The target is a response regulator receiver domain-containing protein from Leifsonia.

Target sequence: MVAETSGADILVVDDDPLIRATLTAALSSRGYRATATDDPRSLSAQADPDAVVLDAILPNCSLSECLGLLGHRSDGSRRPILVLSGSLTPPVDLAGTGIGYLTKPIPLGVFLDAVAELVASTSRAET

Starting minibinder sequence: SKKKRRENFLEFLSSFDLEDLEEIRDMLDEALESGEEEKYDKDISEEEWEEMLDLFDEKIEEKKKKQ

Predicted starting complex, target first:
Amino acid sequence: MVAETSGADILVVDDDPLIRATLTAALSSRGYRATATDDPRSLSAQADPDAVVLDAILPNCSLSECLGLLGHRSDGSRRPILVLSGSLTPPVDLAGTGIGYLTKPIPLGVFLDAVAELVASTSRAET
Amino acid sequence: SKKKRRENFLEFLSSFDLEDLEEIRDMLDEALESGEEEKYDKDISEEEWEEMLDLFDEKIEEKKKKQ
Repeated sequence: MVAETSGADILVVDDDPLIRATLTAALSSRGYRATATDDPRSLSAQADPDAVVLDAILPNCSLSECLGLLGHRSDGSRRPILVLSGSLTPPVDLAGTGIGYLTKPIPLGVFLDAVAELVASTSRAET
Repeated sequence: SKKKRRENFLEFLSSFDLEDLEEIRDMLDEALESGEEEKYDKDISEEEWEEMLDLFDEKIEEKKKKQ
């Protein structure tokens, strides 16, 4: 057991409840504080996650719209996002954005490494 | 449909190795037995939770047979 975790708050956004439960459990096993929702618009004003894991296909929210809604923290800083997609080619240009992109199916270790890199990039931005 | 969601979830699990499947399955089962399901997802029914665990078991057995 990790004696002390970084405690980064990770939000999982996916419309499949079985996938949400599985990913939050996996993130919790690595010491993250993971929560999940099926709708990025339902994020409470008090929730301000450090990073987001975002399914590329959601009902009633295009990827571009979701990235706009989730891309900044309450203080205006960029919020890191990892997109999980069934498409090898992102439908929007992500170059230079810092947004991560993984193509399904995703081995769990690859997923967890990508989340760790996302969280580390946020820490590096602090000077 | 239920059948398509089941197949999608099994495909999702197919990329996990056996050790990861067993670890996560145990975490989810412990949550169900202790009544703490909502710490991982609040919208999933108890029937769906049990189905999820059954699908983990199915994939775990499949991977054990292919070792």

The structures and binding effects described here all come from computation, not from measurement.

The first candidate carries Ser15Trp and Tyr40Gln, which together are predicted to impair binding. In the binder's first helix, Ser15 hydrogen-bonds to the backbone of target Ile106, while the loop residue Tyr40 lies against target Ala21, Thr24 and Ala25. Tryptophan reaches target Lys104 but loses the hydrogen bond, and glutamine makes no lasting contact. Either loss could matter, and the starting design remains the running best.

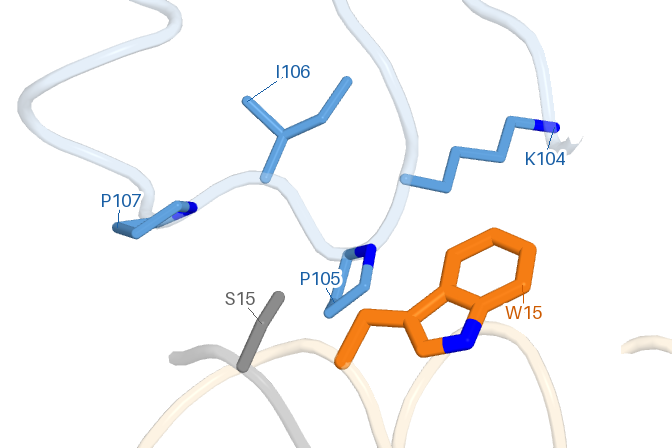
Ser15Trp is shown with the old side chain in gray, the new one in orange, and target Lys104 through Pro107 in blue. Here and below, any dashes link polar atoms that lie close in one sampled model; some don't hold up in repeat predictions, and the text doesn't count them.

Pairing Ser15Met with Leu28Ala gives a candidate far inferior by the score. Methionine cannot replace serine's hydrogen bond, and alanine in the second helix gives up leucine's contacts with target Ala21 and Ala25. Such small target residues probably need a longer side chain to reach them.

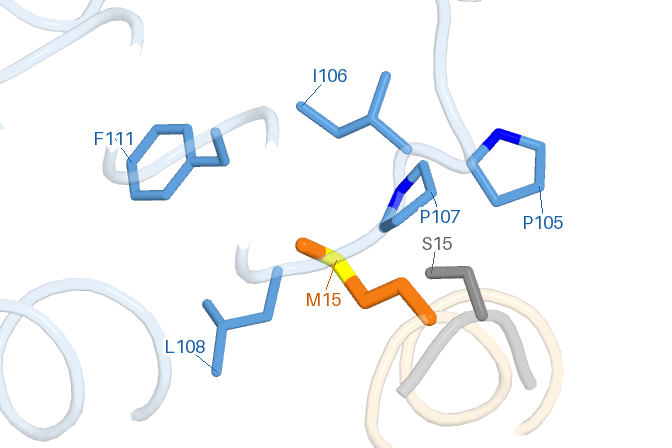
Ser15Met is shown beside target Pro105, Ile106, Pro107 and Leu108.

Ser15Ala with Asp43Asn leaves predicted binding about the same, and neither is kept. Alanine still fits against target Pro105, Ile106 and Pro107 without the hydrogen bond, suggesting that small size matters here. In the binder's loop, asparagine removes a negative charge near target Asp38, so a gain and a loss might also be cancelling.

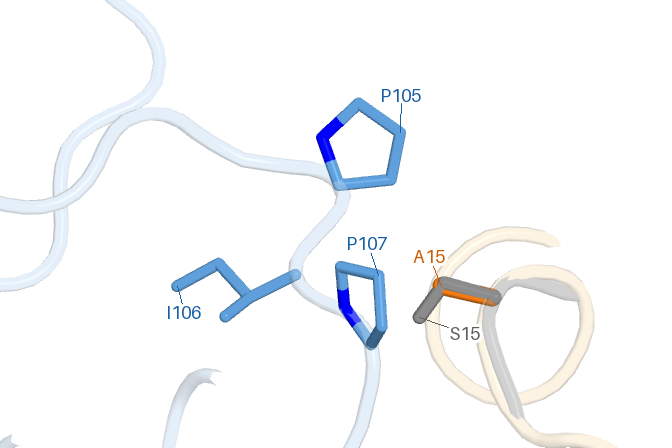
Ser15Ala appears with target Pro105, Ile106 and Pro107.

Ile24Leu alone is level with the running best by the score and is set aside. This second-helix position extends its reach from target Ala26 to Ala25 and Leu108 as well. Meanwhile, binder Phe16 loses target Thr22 and binder Leu28 loses target Ala21, so the packing seems merely redistributed.

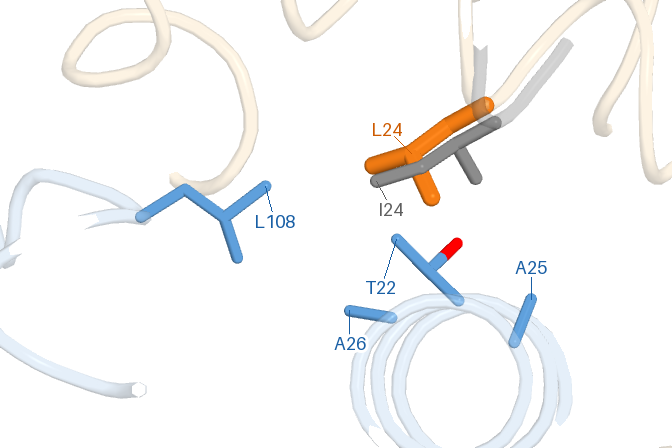
Ile24Leu is drawn among target Thr22, Ala25, Ala26 and Leu108.

Arg5Ile, Phe16Val and Met52Ile together are predicted to impair binding severely. The original residues meet target Asp16, Leu18, Ala21, Thr22 and Leu108, but the mutant cannot be placed reliably on the target. All three replacements branch close to the backbone and may fit poorly, though none can be singled out.

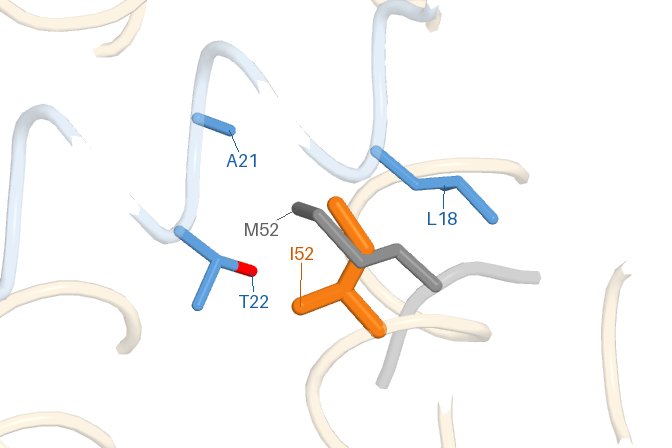
Met52Ile is shown with target Leu18, Ala21 and Thr22.

The candidate with Phe12Met and Glu50Asp is superior by the score and becomes the running best. In the first helix, methionine touches target Ile19, Thr22 and Leu23 just as phenylalanine does, and binder Arg5 gains a hydrogen bond to the backbone of target Asp15. Position 50, in the third helix, has no stable target contact in either form. A flexible chain may suit this largely nonpolar patch better than a rigid ring, but the two mutations are not tested separately.

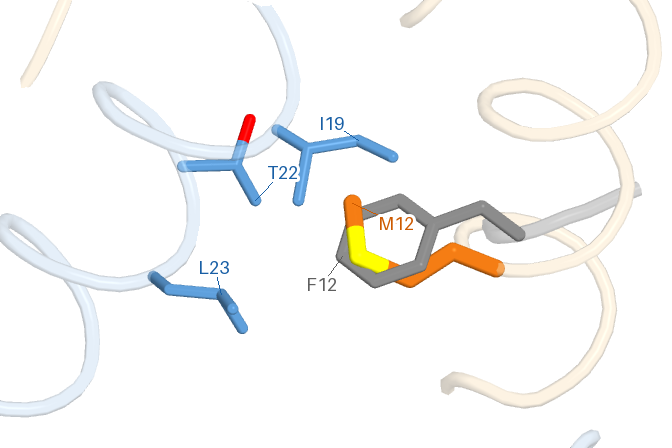
Phe12Met is drawn against target Ile19, Thr22 and Leu23.

Combining Phe9Trp and Met52Ile is predicted to impair binding greatly. In the first helix, Phe9 covers target Leu18 and Ile19, whereas tryptophan leaves Ile19 and hydrogen-bonds to target Asp16. In the third helix, isoleucine trades target Ala21 for Pro17. Binder Arg5 also loses its new hydrogen bond, suggesting that the altered shapes disturb their neighbors.

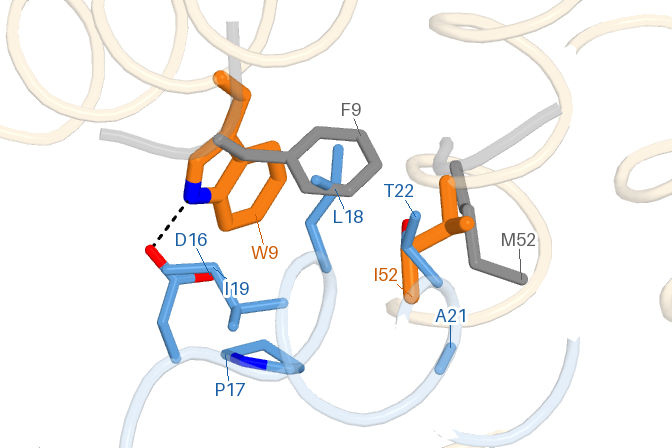
Phe9Trp and Met52Ile appear with target Asp16 through Ile19, Ala21 and Thr22.

Lys39Arg makes no appreciable difference to predicted binding and is not adopted. Both side chains are positive, and from this loop position either one only grazes target Ala34.

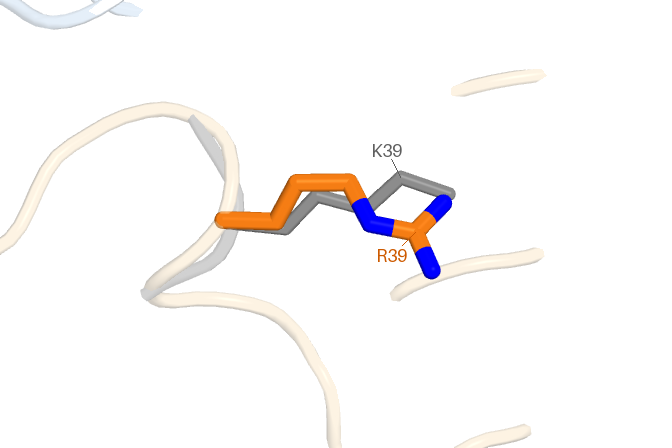
Lys39Arg is shown with no target residue near enough to draw.

Together, Arg5Met, Phe16Tyr and Ile24Leu are predicted to improve binding, and all three join the running best. Met5 gives up arginine's salt bridge and hydrogen bond to target Asp15 but rests against Asp15 and Asp16, while binder Arg6 gains a salt bridge to target Asp16. In the loop after the first helix, Tyr16 exchanges target Thr22 for Pro107 and keeps Leu108. Leu24 adds target Ala25. Since Ile24Leu alone is neutral in an earlier background, the benefit may depend on the other two.

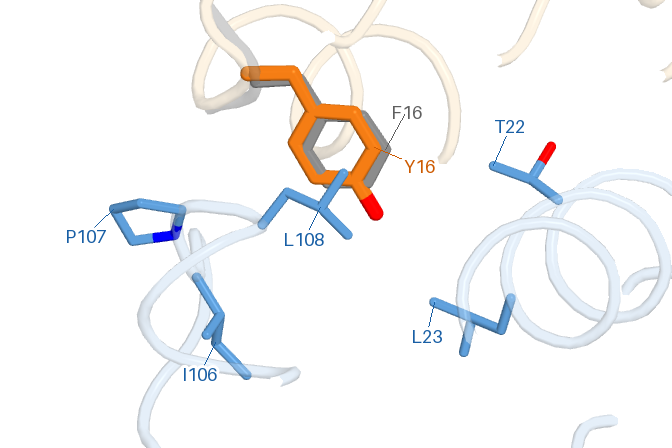
Phe16Tyr is shown among target Thr22, Leu23, Ile106, Pro107 and Leu108.

Arg6Ser is inferior by the score. From the first helix, arginine pairs with target Asp16 and lays its long chain against target Leu18. Serine, short and uncharged, does neither, which probably explains the decline.

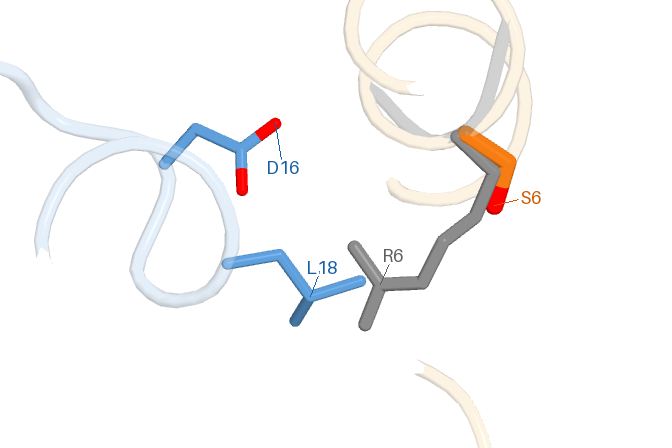
Arg6Ser appears beside target Asp16 and Leu18.

A candidate bearing Tyr16Thr, Leu24Gln and Asp41Leu is inferior to the running best by the score. Thr16 hydrogen-bonds to the backbone of target Leu108, and Gln24 to target Ser29 and the Ala26 backbone. However, leucine in the binder's loop abandons Asp41's salt bridge with target Arg20, while binder Arg6 loses its salt bridge and binder Ser15 its hydrogen bond. The new polar groups, which must shed water to bind, apparently do not repay these losses.

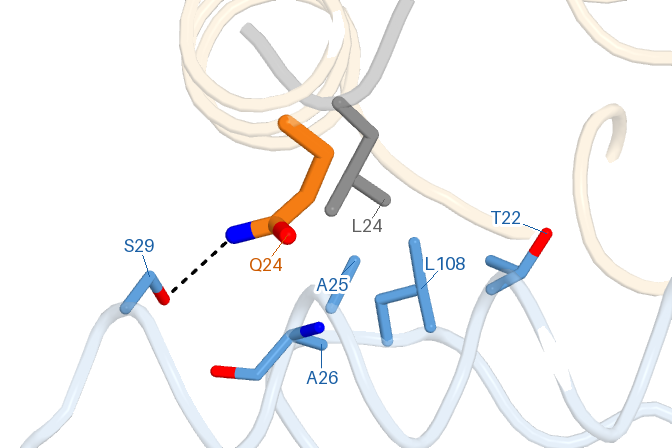
Leu24Gln is drawn with target Ala25, Ala26, Ser29 and Leu108.

With Glu33Asp, predicted binding is essentially unchanged, so the running best stands. The mutation shortens an acidic side chain in the second helix that has no lasting hold on the target before or after.

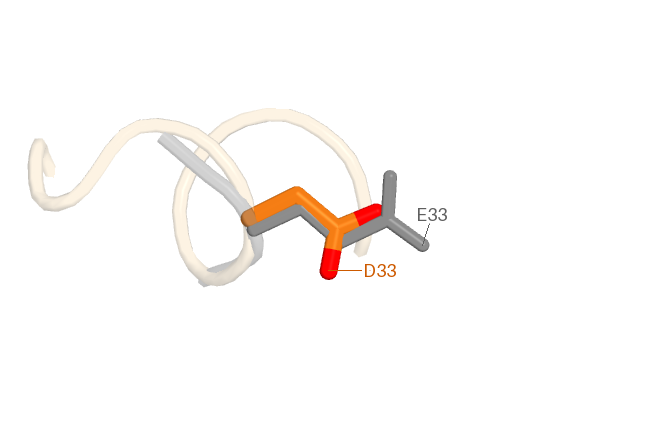
Glu33Asp appears without any target residue in drawing range.

Trp49Tyr is predicted to improve binding and is carried forward. Tryptophan in the third helix touches target Ala21, whereas the smaller tyrosine has no persistent target contact. The contacts do not explain this gain.

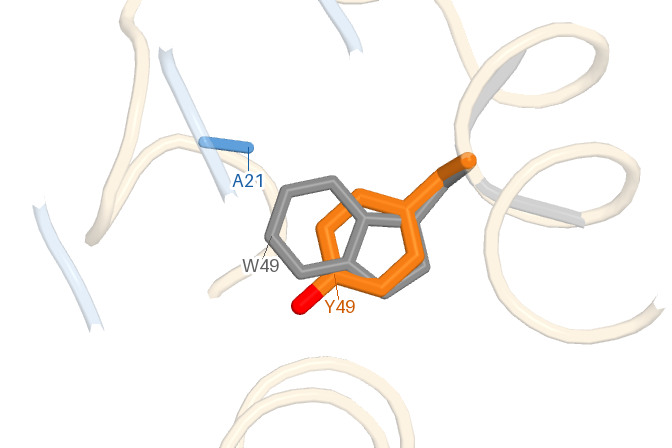
Trp49Tyr is shown with target Ala21.

Glu23Arg plus Phe56Tyr is about even with the running best by the score, and the pair is dropped. The charge reversal in the second helix removes only a glancing contact with target Ser29. In the third helix, tyrosine replaces phenylalanine's nonpolar contact with target Thr22 by a hydrogen bond, plausibly a fair exchange because threonine offers both a methyl and a hydroxyl group.

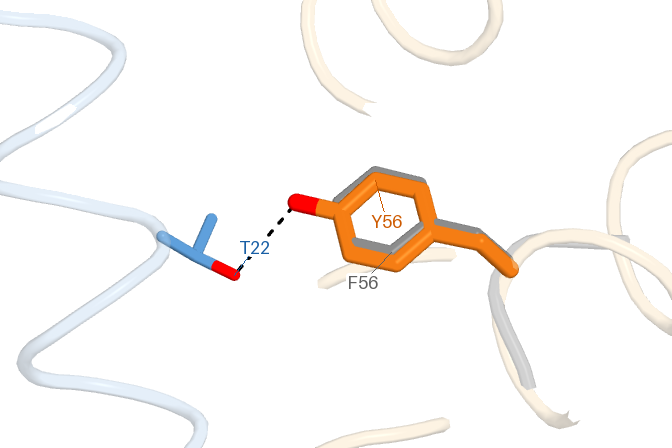
Phe56Tyr is drawn beside target Thr22.

Glu11Gln is predicted to be neutral for binding and is not retained. This first-helix residue loses its charge and most of its contact with target Pro105, suggesting that neither contributes much.

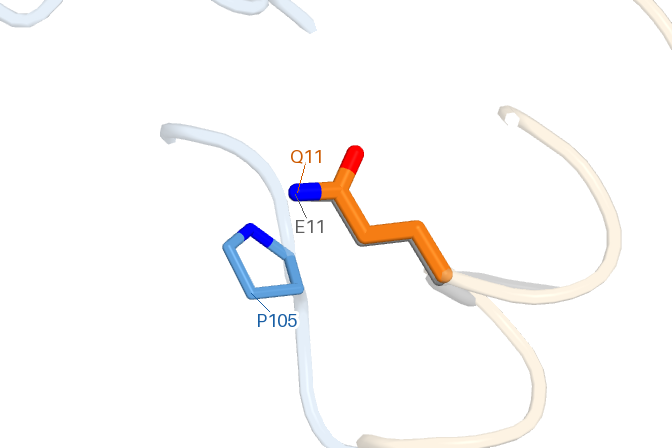
Glu11Gln appears next to target Pro105.

The combination of Phe9Trp, Leu28Ala and Asp41Asn is far inferior by the score. Here tryptophan keeps target Leu18 and Ile19 and hydrogen-bonds to target Thr22. Ala28 no longer reaches target Ala25, however, and Asn41 loses the salt bridge to target Arg20, which pairs with binder Asp43 instead. Phe9Trp and Leu28Ala have each appeared in another steep decline, so both are suspect, though neither is isolated.

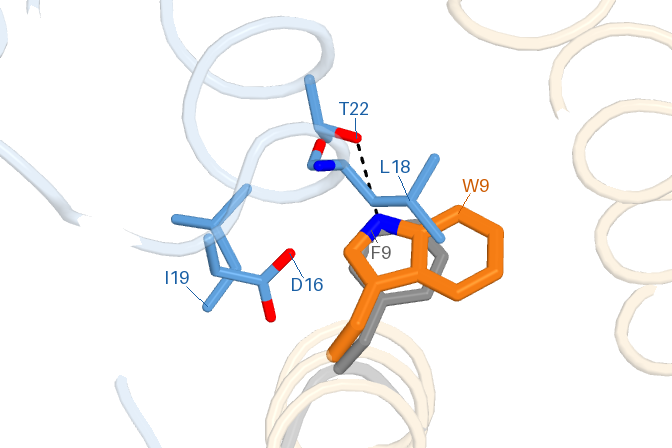
Phe9Trp is shown among target Asp16, Leu18, Ile19 and Thr22.

Asp41Glu leaves predicted binding much as it is, so aspartate stays. Glutamate preserves both the salt bridge to target Arg20 and the contact with target Ala21, which suggests that charge matters more than length at this loop position.

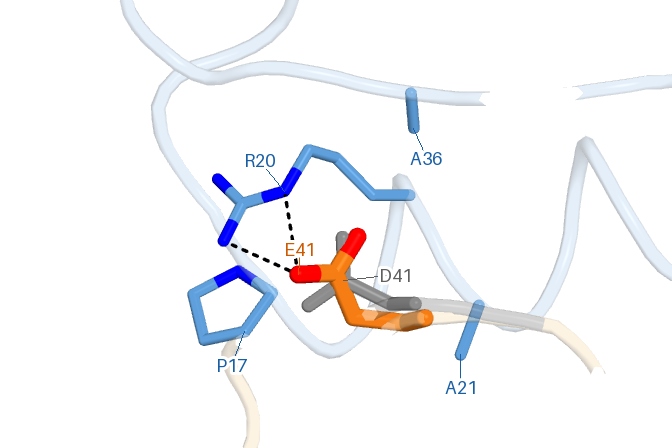
Asp41Glu is drawn with target Pro17, Arg20, Ala21 and Ala36.

The best design overall carries Arg5Met, Phe12Met, Phe16Tyr, Ile24Leu, Trp49Tyr and Glu50Asp. It is far superior to the start by the score, and its interface is predicted with confidence.

Final sequence: SKKKMRENFLEMLSSYDLEDLEELRDMLDEALESGEEEKYDKDISEEEYDEMLDLFDEKIEEKKKKQ

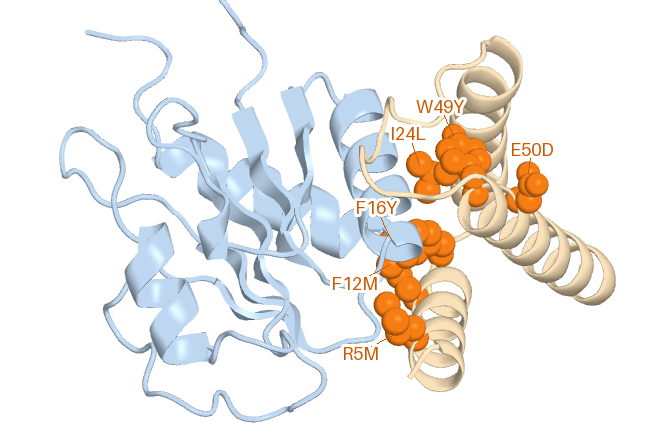
The whole final complex shows the target in pale blue and the binder in pale orange, with side chains that differ from the start as orange spheres.

Against this target, the predictions favor a binder that covers the helix from Pro17 to Ser29 with mostly nonpolar side chains. Binder Phe9, Met12 and Met52 gather around target Leu18, Ile19, Ala21 and Thr22, while binder Leu24, Met27, Leu28 and Tyr40 are large enough to reach the shallow surface around target Ala25. Binder position 56 appears to accept phenylalanine or tyrosine. Along target Pro105 to Leu108, the favored arrangement is a small residue at binder position 15 and an aromatic one at 16.

Charged partners complete the modelled interface: arginine at binder position 6 for target Asp16, and either acidic residue at 41 for target Arg20. Tyrosine is preferred to tryptophan at binder position 49 for reasons that remain unclear, and the other retained mutations are supported only in groups.

The predictions argue against shortening binder Arg6 to serine. On evidence from combined mutations, they also disfavor bulk at 15, tryptophan at 9, alanine at 28, glutamine at 24 or 40, isoleucine at 52, small branched residues at 16 and an uncharged residue at 41. Extra hydrogen bonds are not expected to help when they cost existing packing and salt bridges.